Interviewer: The target is a colicin immunity domain-containing protein from Campylobacter, possibly just one domain of it. Its sequence is: MMILLNTINGSSFVIYNNFLTLMKDFANDKIDASTYQTQFFKLLHKNDGFFNNYYDVMQSLFYDVEEYCPIKELRNAGEIDEIALKNSTINTLNQIKP

The binder is an antibody Fv, numbered sequentially along each chain, and it starts as: VH: QVQLVQSGAEMKKPGSSVKVSCKASGGSINTRMTDWVRQAPGQGLEWMGGILPRFDFPKYAEKFQGRLTITADRATNTAYMELSSLRFEDTAIYYCARKSLNRASRYTFAYWGQGTLVTVSS VL: DIVMTQSPLSLPVTPGEPASISCRSNQSLLGTNGNNLLNWYLQRPGQSPQVLIYFASNRIPGVPDRFSGSGSGTDFTLKISRVEAEDVGVYYCMQTKGWTKTFGPGTKVDIK

The two are predicted to dock like this:
């Protein structure tokens, strides 16, 4: 898949069409956590079978993506930072690799 | 302490719609999905769907697709469900619920509203 | 969807005696990380449901230790070692493995 990055007012814009590429790009620091979170939920709406095939591990990742809060001072109990989210994503990738 | 307070009981006719509110206090609705579960008289619990307001991400049980709309108002910390084309079998107590803030038990519905009775009759 | 069944549907009990409730699913609830994605709820008369057990066997803090959950895969059990009057109500299992959450039909525990 070719990913086009467009900068608008200093922000990156990325379009994703599958979970594996999205997860790898975040794990490899190609996108930031806020972009990852937004694109994760957009892909979840499309739900083309990948998520269902690995649902038990993807469900755990879903909750971590949901619980991500970028601003420490606004972070509620149970919310996580970018480092925890990236570790969760890498762990999920390791569990779904053959 | 998270608390969920629902709107009052409703009497509705077949073919109409009902909208039930669920106001959260002691925590933002943005950080967890708010789910809706109903219970018909003498019957068990039935999950209907939920919403994650920060991303405007509703999801619905297939049975309710097309009739159920779940929304949220972040400014008032309130989630809503609206069920259209009501039938007699939609008579039930409707609950809102939220998942635990504890990461170990985050798959559980730890917080429940008091329930809203919706009666569908001629 | 993952279908949940429970037995018995009605369980009259004598106070102080044990009670046992079975829950079954048509698909394994065992997750890749080894956790069983099953919760137990109690709904007392006139009240909203309350969660008792997560991951099949872990008690929620504050739940009395007379409640215990066990099982794996497709077969699960909730036990009450000595039933008390406050334990009267309907017990539901619920799976959290699927996208669609599903409850069992409930087991009504009542004092005979």
């Amino acid at each position: 898949m070719m990913i086009l990055l467009n900068t608008i007012n200093g922000s990156s814009f990325v379009i994703y069409n599958n979970f594996l590429t999205l997860m790898k790009d975040f794990a490899n620091d190609k996108i930031d956590a806020s972009t990852y979170q937004t694109q994760f939920f957009k892909l979840l709406h499309k739900n083309d079978g990948f998520f269902n095939n690995y649902y038990d591990v993807m469900q755990s990742l879903f909750y971590d993506v949901e619980e991500y809060c970028p601003i420490k001072e606004l972070r509620n109990a149970g919310e996580i930072d970018e480092i925890a989210l990236k570790n969760s994503t890498i762990n999920t990738l390791n569990q779904i690799k053959p | 302490q998270v608390q969920l307070v629902q709107s009052g009981a409703e009497m509705k006719k077949p073919g109409s719609s009902v909208k039930v509110s669920c106001k959260a206090s002691g925590g933002s609705i943005n950080t967890r999905m708010t789910d809706w579960v109903r219970q018909a008289p003498g019957q068990g619990l039935e999950w209907m769907g939920g919403i994650l307001p920060r991303f405007d991400f509703p999801k619905y049980a297939e049975k309710f697709q097309g009739r159920l709309t779940i929304t949220a108002d972040r400014a008032t910390n309130t989630a809503y469900m609206e069920l259209s084309s009501l039938r007699f079998e939609d008579t039930a107590i409707y609950y809102c619920a939220r998942k635990s803030l504890n990461r170990a038990s985050r798959y559980t519905f730890a917080y429940w509203g008091q329930g809203t009775l919706v009666t569908v009759s001629s | 969807d993952i279908v949940m069944t429970q037995s018995p549907l009605s369980l009259p009990v004598t106070p102080g005696e044990p009670a046992s409730i079975s829950c079954r699913s048509n698909q394994s609830l065992l997750g890749t990380n080894g956790n069983n994605l099953l919760n137990w709820y109690l709904q007392r008369p006139g009240q909203s449901p309350q969660v008792l057990i997560y991951f099949a066997s872990n008690r929620i803090p504050g739940v009395p230790d007379r409640f215990s959950g066990s099982g794996s895969g497709t077969d699960f059990t909730l036990k009450i070692s000595r039933v008390e009057a406050e334990d009267v109500g309907v017990y539901y299992c619920m799976q959290t493995k699927g996208w669609t959450k599903t409850f069992g039909p409930g087991t009504k525990v009542d004092i005979k």

What is the site like?

Designer: It is mostly helical, with aromatic residues such as F41, Y55, F62 and Y63 alongside the acidic D64, E66 and E67. All structures and outcomes here are computed predictions, untested by experiment.

Interviewer: After heavy-chain R54K, does predicted binding go down?

Designer: No, it goes up. In CDR-H2, the arginine's hydrogen bond to the target's Y68 backbone goes, and lysine only grazes Q37. However, heavy-chain R32 gains contacts with target E66 and a salt bridge to E79, so the benefit may be indirect. This becomes the working design.

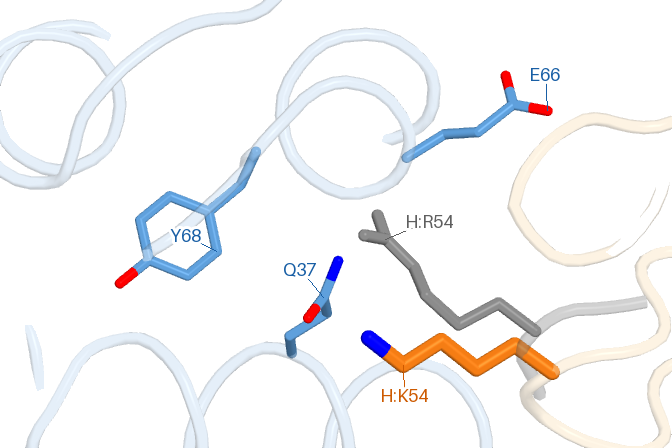
Heavy-chain R54K near target Q37, E66 and Y68, with the old side chain gray, the new one orange and target residues blue. The close-ups each come from a single predicted structure, whose polar contacts are dashed; the discussion ignores those that don't recur across predictions.

Interviewer: Is modelled binding better after heavy-chain Y107G, or not?

Designer: It's worse. This CDR-H3 tyrosine rests against target Q59 and Y63. Glycine has no side chain to fill that space, which probably explains the loss, and heavy-chain K99 also loses its salt bridge to target E66.

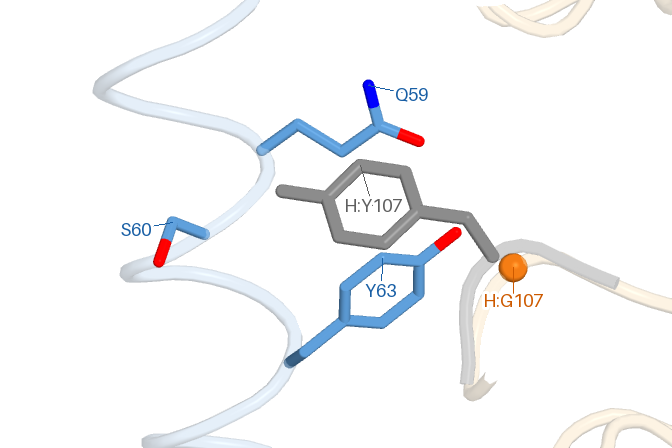
Heavy-chain Y107G with target Q59, S60 and Y63.

Interviewer: Is the variant with heavy-chain F55L + light-chain T96L predicted to bind less or more tightly than the working design?

Designer: Less tightly. The CDR-H2 phenylalanine covers target Q37, T38 and F41, while leucine keeps only F41. In CDR-L3, position 96 loses its backbone hydrogen bond to target Q59, and the pose shifts. This variant alone can't separate the two swaps.

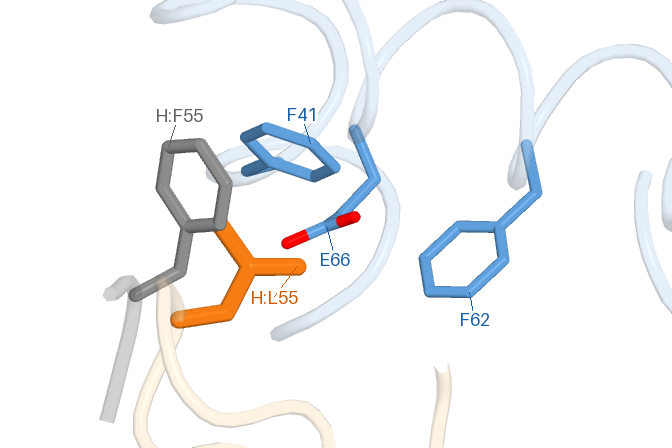
Heavy-chain F55L with target F41, F62 and E66, the old binder laid onto the new pose.

Interviewer: Is heavy-chain F57R expected to harm binding?

Designer: Yes, it's likely harmful. This CDR-H2 ring sits against target F41, L44, H45 and F62, a largely hydrophobic patch. Arginine stays with H45 and forms a salt bridge to D48, but leaves the rest as the pose moves. The new charge pair apparently can't replace that packing.

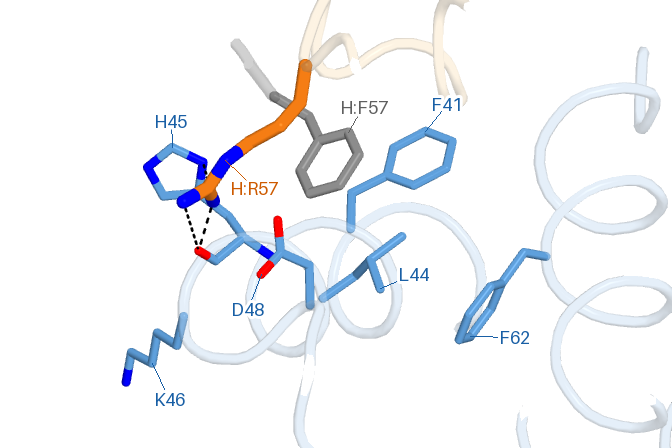
Heavy-chain F57R with target F41, L44, H45, K46, D48 and F62.

Interviewer: What is the computed verdict on light-chain T96N: a help, a hindrance or neither?

Designer: A hindrance. The backbone hydrogen bond to target Q59 survives, so the local contacts don't explain it. Farther away, heavy-chain R32 trades its contacts with target E66 and E79 for a salt bridge to E67.

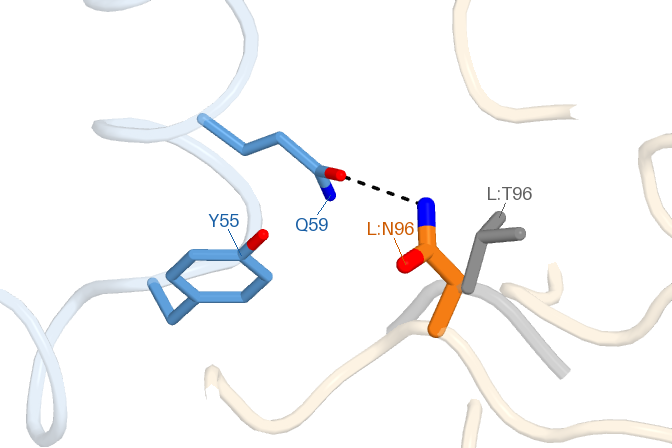
Light-chain T96N with target Y55 and Q59.

Interviewer: Does predicted binding drop with heavy-chain K99R?

Designer: No, it rises. In CDR-H3, lysine lies against target Y63 and pairs with E66. Arginine does both and also reaches E67 in this model, plausibly because its broad charged tip suits clustered acids. Heavy-chain R32 loses its hydrogen bond to target E66 and its bridge to E79, but the swap joins the working design.

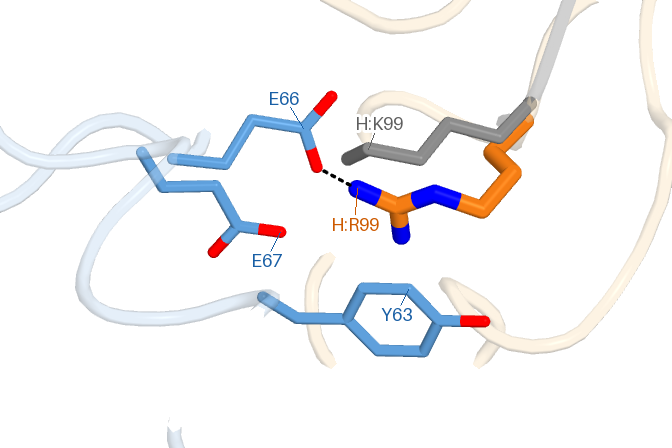
Heavy-chain K99R with target Y63, E66 and E67.

Interviewer: Does heavy-chain P58E + light-chain G98Q improve modelled binding?

Designer: It does, and both swaps are carried forward. Heavy-chain position 58 only brushes target H45 before and after, while the CDR-L3 glutamine makes faint contact with Y55 where glycine had no steady partner. Heavy-chain K59 gains a salt bridge to target D48, and light-chain K101 loses a hydrogen bond to Q59. The new bridge may be the reason, but neither swap can be credited alone.

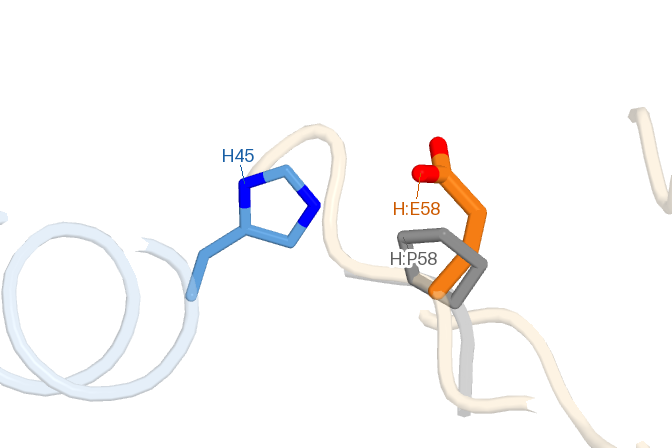
Heavy-chain P58E with target H45.

Interviewer: With light-chain T96L by itself, is the predicted hold weaker or stronger?

Designer: About equal, so threonine stays. Leucine keeps the backbone hydrogen bond to target Q59, which needs no particular side chain. That points to heavy-chain F55L as the trouble in the earlier pair, although the working design has changed since.

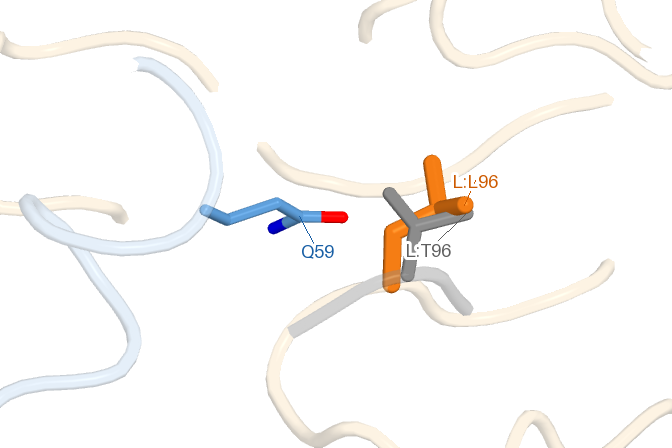
Light-chain T96L with target Q59.

Interviewer: Is heavy-chain D56N likely to hurt binding in the model?

Designer: No, it's likely neutral, and isn't kept. Either residue at this CDR-H2 position hardly reaches target H45, so the charge seems to matter little.

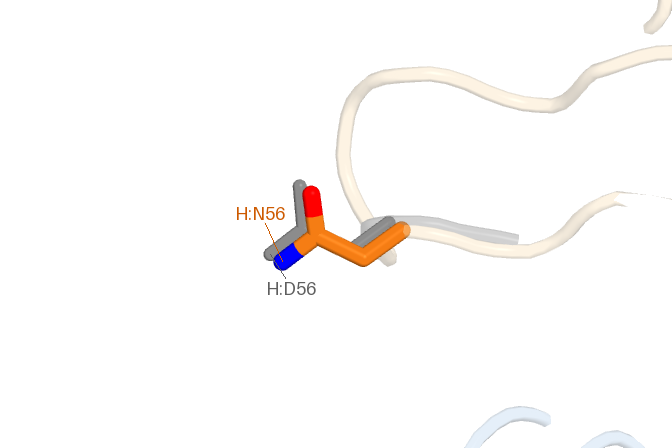
Close-up of heavy-chain D56N, with no target residue near enough to be drawn.

Interviewer: Does heavy-chain Y107F help or hinder predicted binding?

Designer: Neither, really, so tyrosine remains. Phenylalanine still lies against target Q59 and Y63 and adds S60, while heavy-chain R103 slips off target G78 and I80. The ring appears to matter more than the hydroxyl.

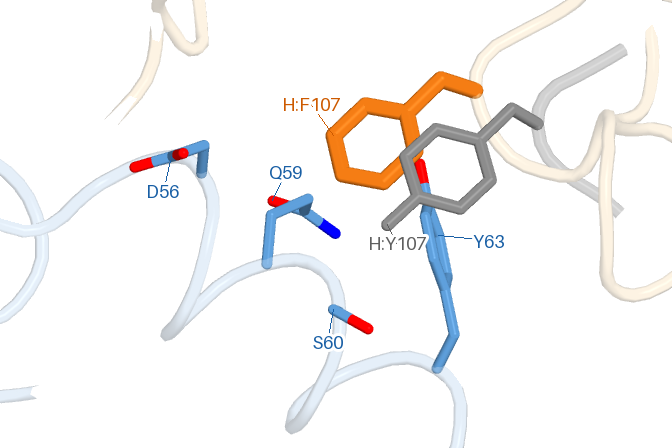
Heavy-chain Y107F with target D56, Q59, S60 and Y63.

Interviewer: After heavy-chain T31S, does computed binding fall?

Designer: No, it stays level, and the working design is unchanged. Both residues at this CDR-H1 position only skim target E66, so removing a methyl group presumably costs little.

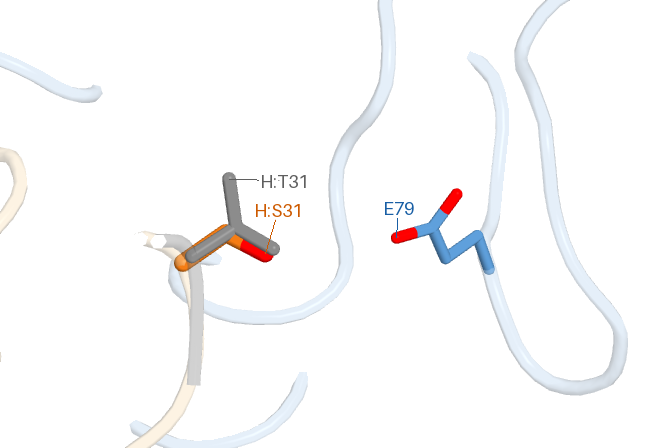
Heavy-chain T31S with target E79.

Interviewer: Is binding predicted to be better with heavy-chain Y107H + light-chain L30D?

Designer: No, worse. The smaller, more polar histidine keeps target Y63 but loses Q59. In CDR-L1, leucine had no steady contact, and aspartate now sits at the edge of target D56, where like charges could repel. Heavy-chain F57 also loses target F62. Either swap could be responsible.

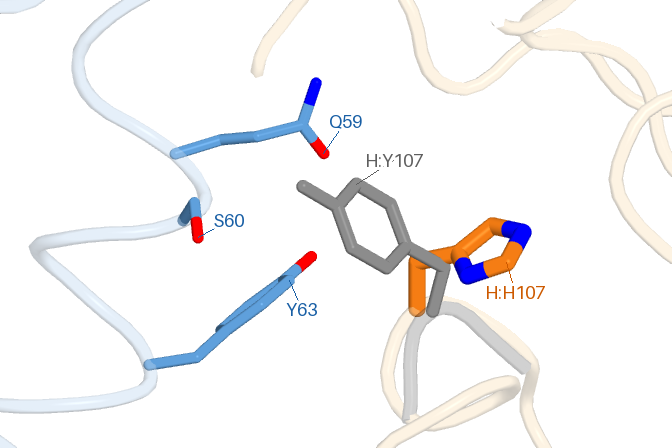
Heavy-chain Y107H with target Q59, S60 and Y63.

Interviewer: Should the heavy-chain Y107K variant bind less or more tightly in the model?

Designer: Less tightly. Lysine still meets target Q59 and Y63, and even hydrogen-bonds to Q59 and S60. But heavy-chain R106 loses a hydrogen bond to S60, and light-chain T96 loses its bond to Q59. The flexible lysine seems to compete with its neighbours where a flat ring fits among them.

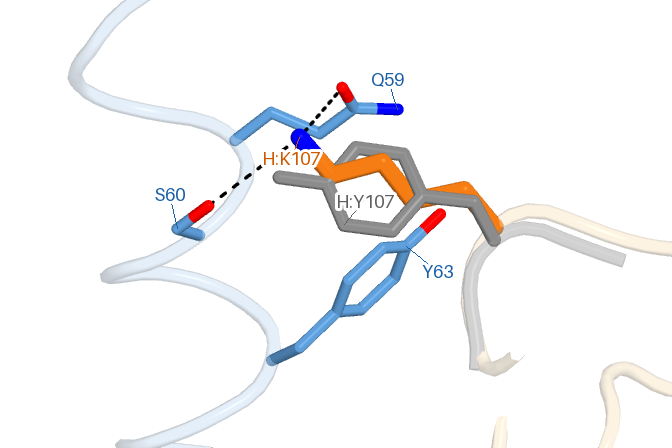
Heavy-chain Y107K with target Q59, S60 and Y63.

Interviewer: Is heavy-chain L52Q + L101S expected to be harmful?

Designer: No, likely neutral, and neither is kept. In CDR-H2, leucine rests on target F41 and E66; glutamine keeps F41 and hydrogen-bonds to E66 instead, perhaps an even trade. Position 101 in CDR-H3 stays at the fringe of target A77 and G78.

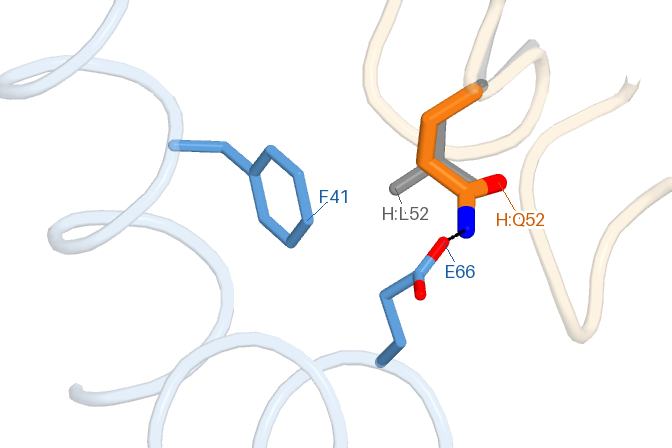
Heavy-chain L52Q with target F41 and E66.

Interviewer: And the computed verdict on heavy-chain L52R?

Designer: A hindrance. Arginine keeps target F41 but loses E66, forming no salt bridge despite its charge. It may be too long for a space that accommodates leucine or glutamine.

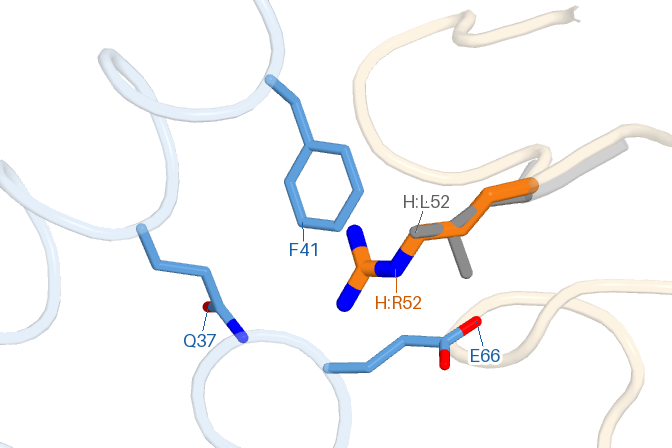
Heavy-chain L52R with target Q37, F41 and E66.

Interviewer: Does predicted binding go down after heavy-chain F55K?

Designer: Yes, it does. Lysine retains target Q37 and F41 and adds a hydrogen bond to Q37, but loses T38, as leucine did. The broad phenylalanine ring probably covers this surface better.

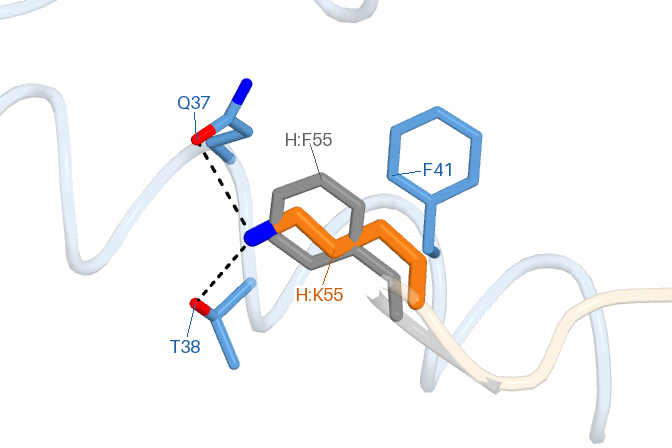
Heavy-chain F55K with target Q37, T38 and F41.

Interviewer: Which design is best overall?

Designer: The one with heavy-chain R54K + P58E + K99R and light-chain G98Q. It is predicted to bind far better than the start, with a confidently modelled interface. Its sequence is: VH: QVQLVQSGAEMKKPGSSVKVSCKASGGSINTRMTDWVRQAPGQGLEWMGGILPKFDFEKYAEKFQGRLTITADRATNTAYMELSSLRFEDTAIYYCARRSLNRASRYTFAYWGQGTLVTVSS VL: DIVMTQSPLSLPVTPGEPASISCRSNQSLLGTNGNNLLNWYLQRPGQSPQVLIYFASNRIPGVPDRFSGSGSGTDFTLKISRVEAEDVGVYYCMQTKQWTKTFGPGTKVDIK

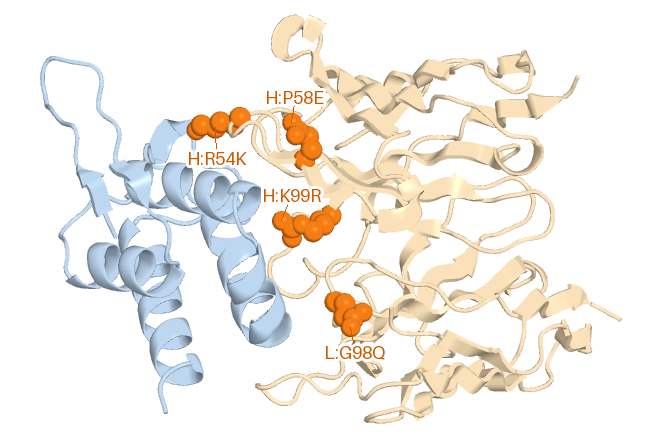
The whole final complex, target pale blue and binder pale orange, with side chains that differ from the start as orange spheres.

Interviewer: So what does this target want from a binder?

Designer: The predictions favor aromatic rings on its exposed helix faces: heavy-chain F55 and F57 around target F41, and tyrosine or phenylalanine at heavy-chain 107 against Q59 and Y63. Light-chain W99, never varied, covers target L44, F51, Y55 and F62.

They also favor positive charges that reach its acids. Heavy-chain R99, R103 and R106 engage target D64, E66 and E67, and heavy-chain K59 pairs with D48. Heavy-chain 54 does better with lysine than arginine, and 52 suits a medium-sized, uncharged side chain. Light-chain 96 bonds through its backbone and accepts threonine or leucine, though asparagine fares worse.

The models disfavor giving up those rings, or adding positive charge at heavy-chain 52, 55, 57 or 107. Even on this acidic site, a new salt bridge or hydrogen bond is not predicted to make up for a lost ring.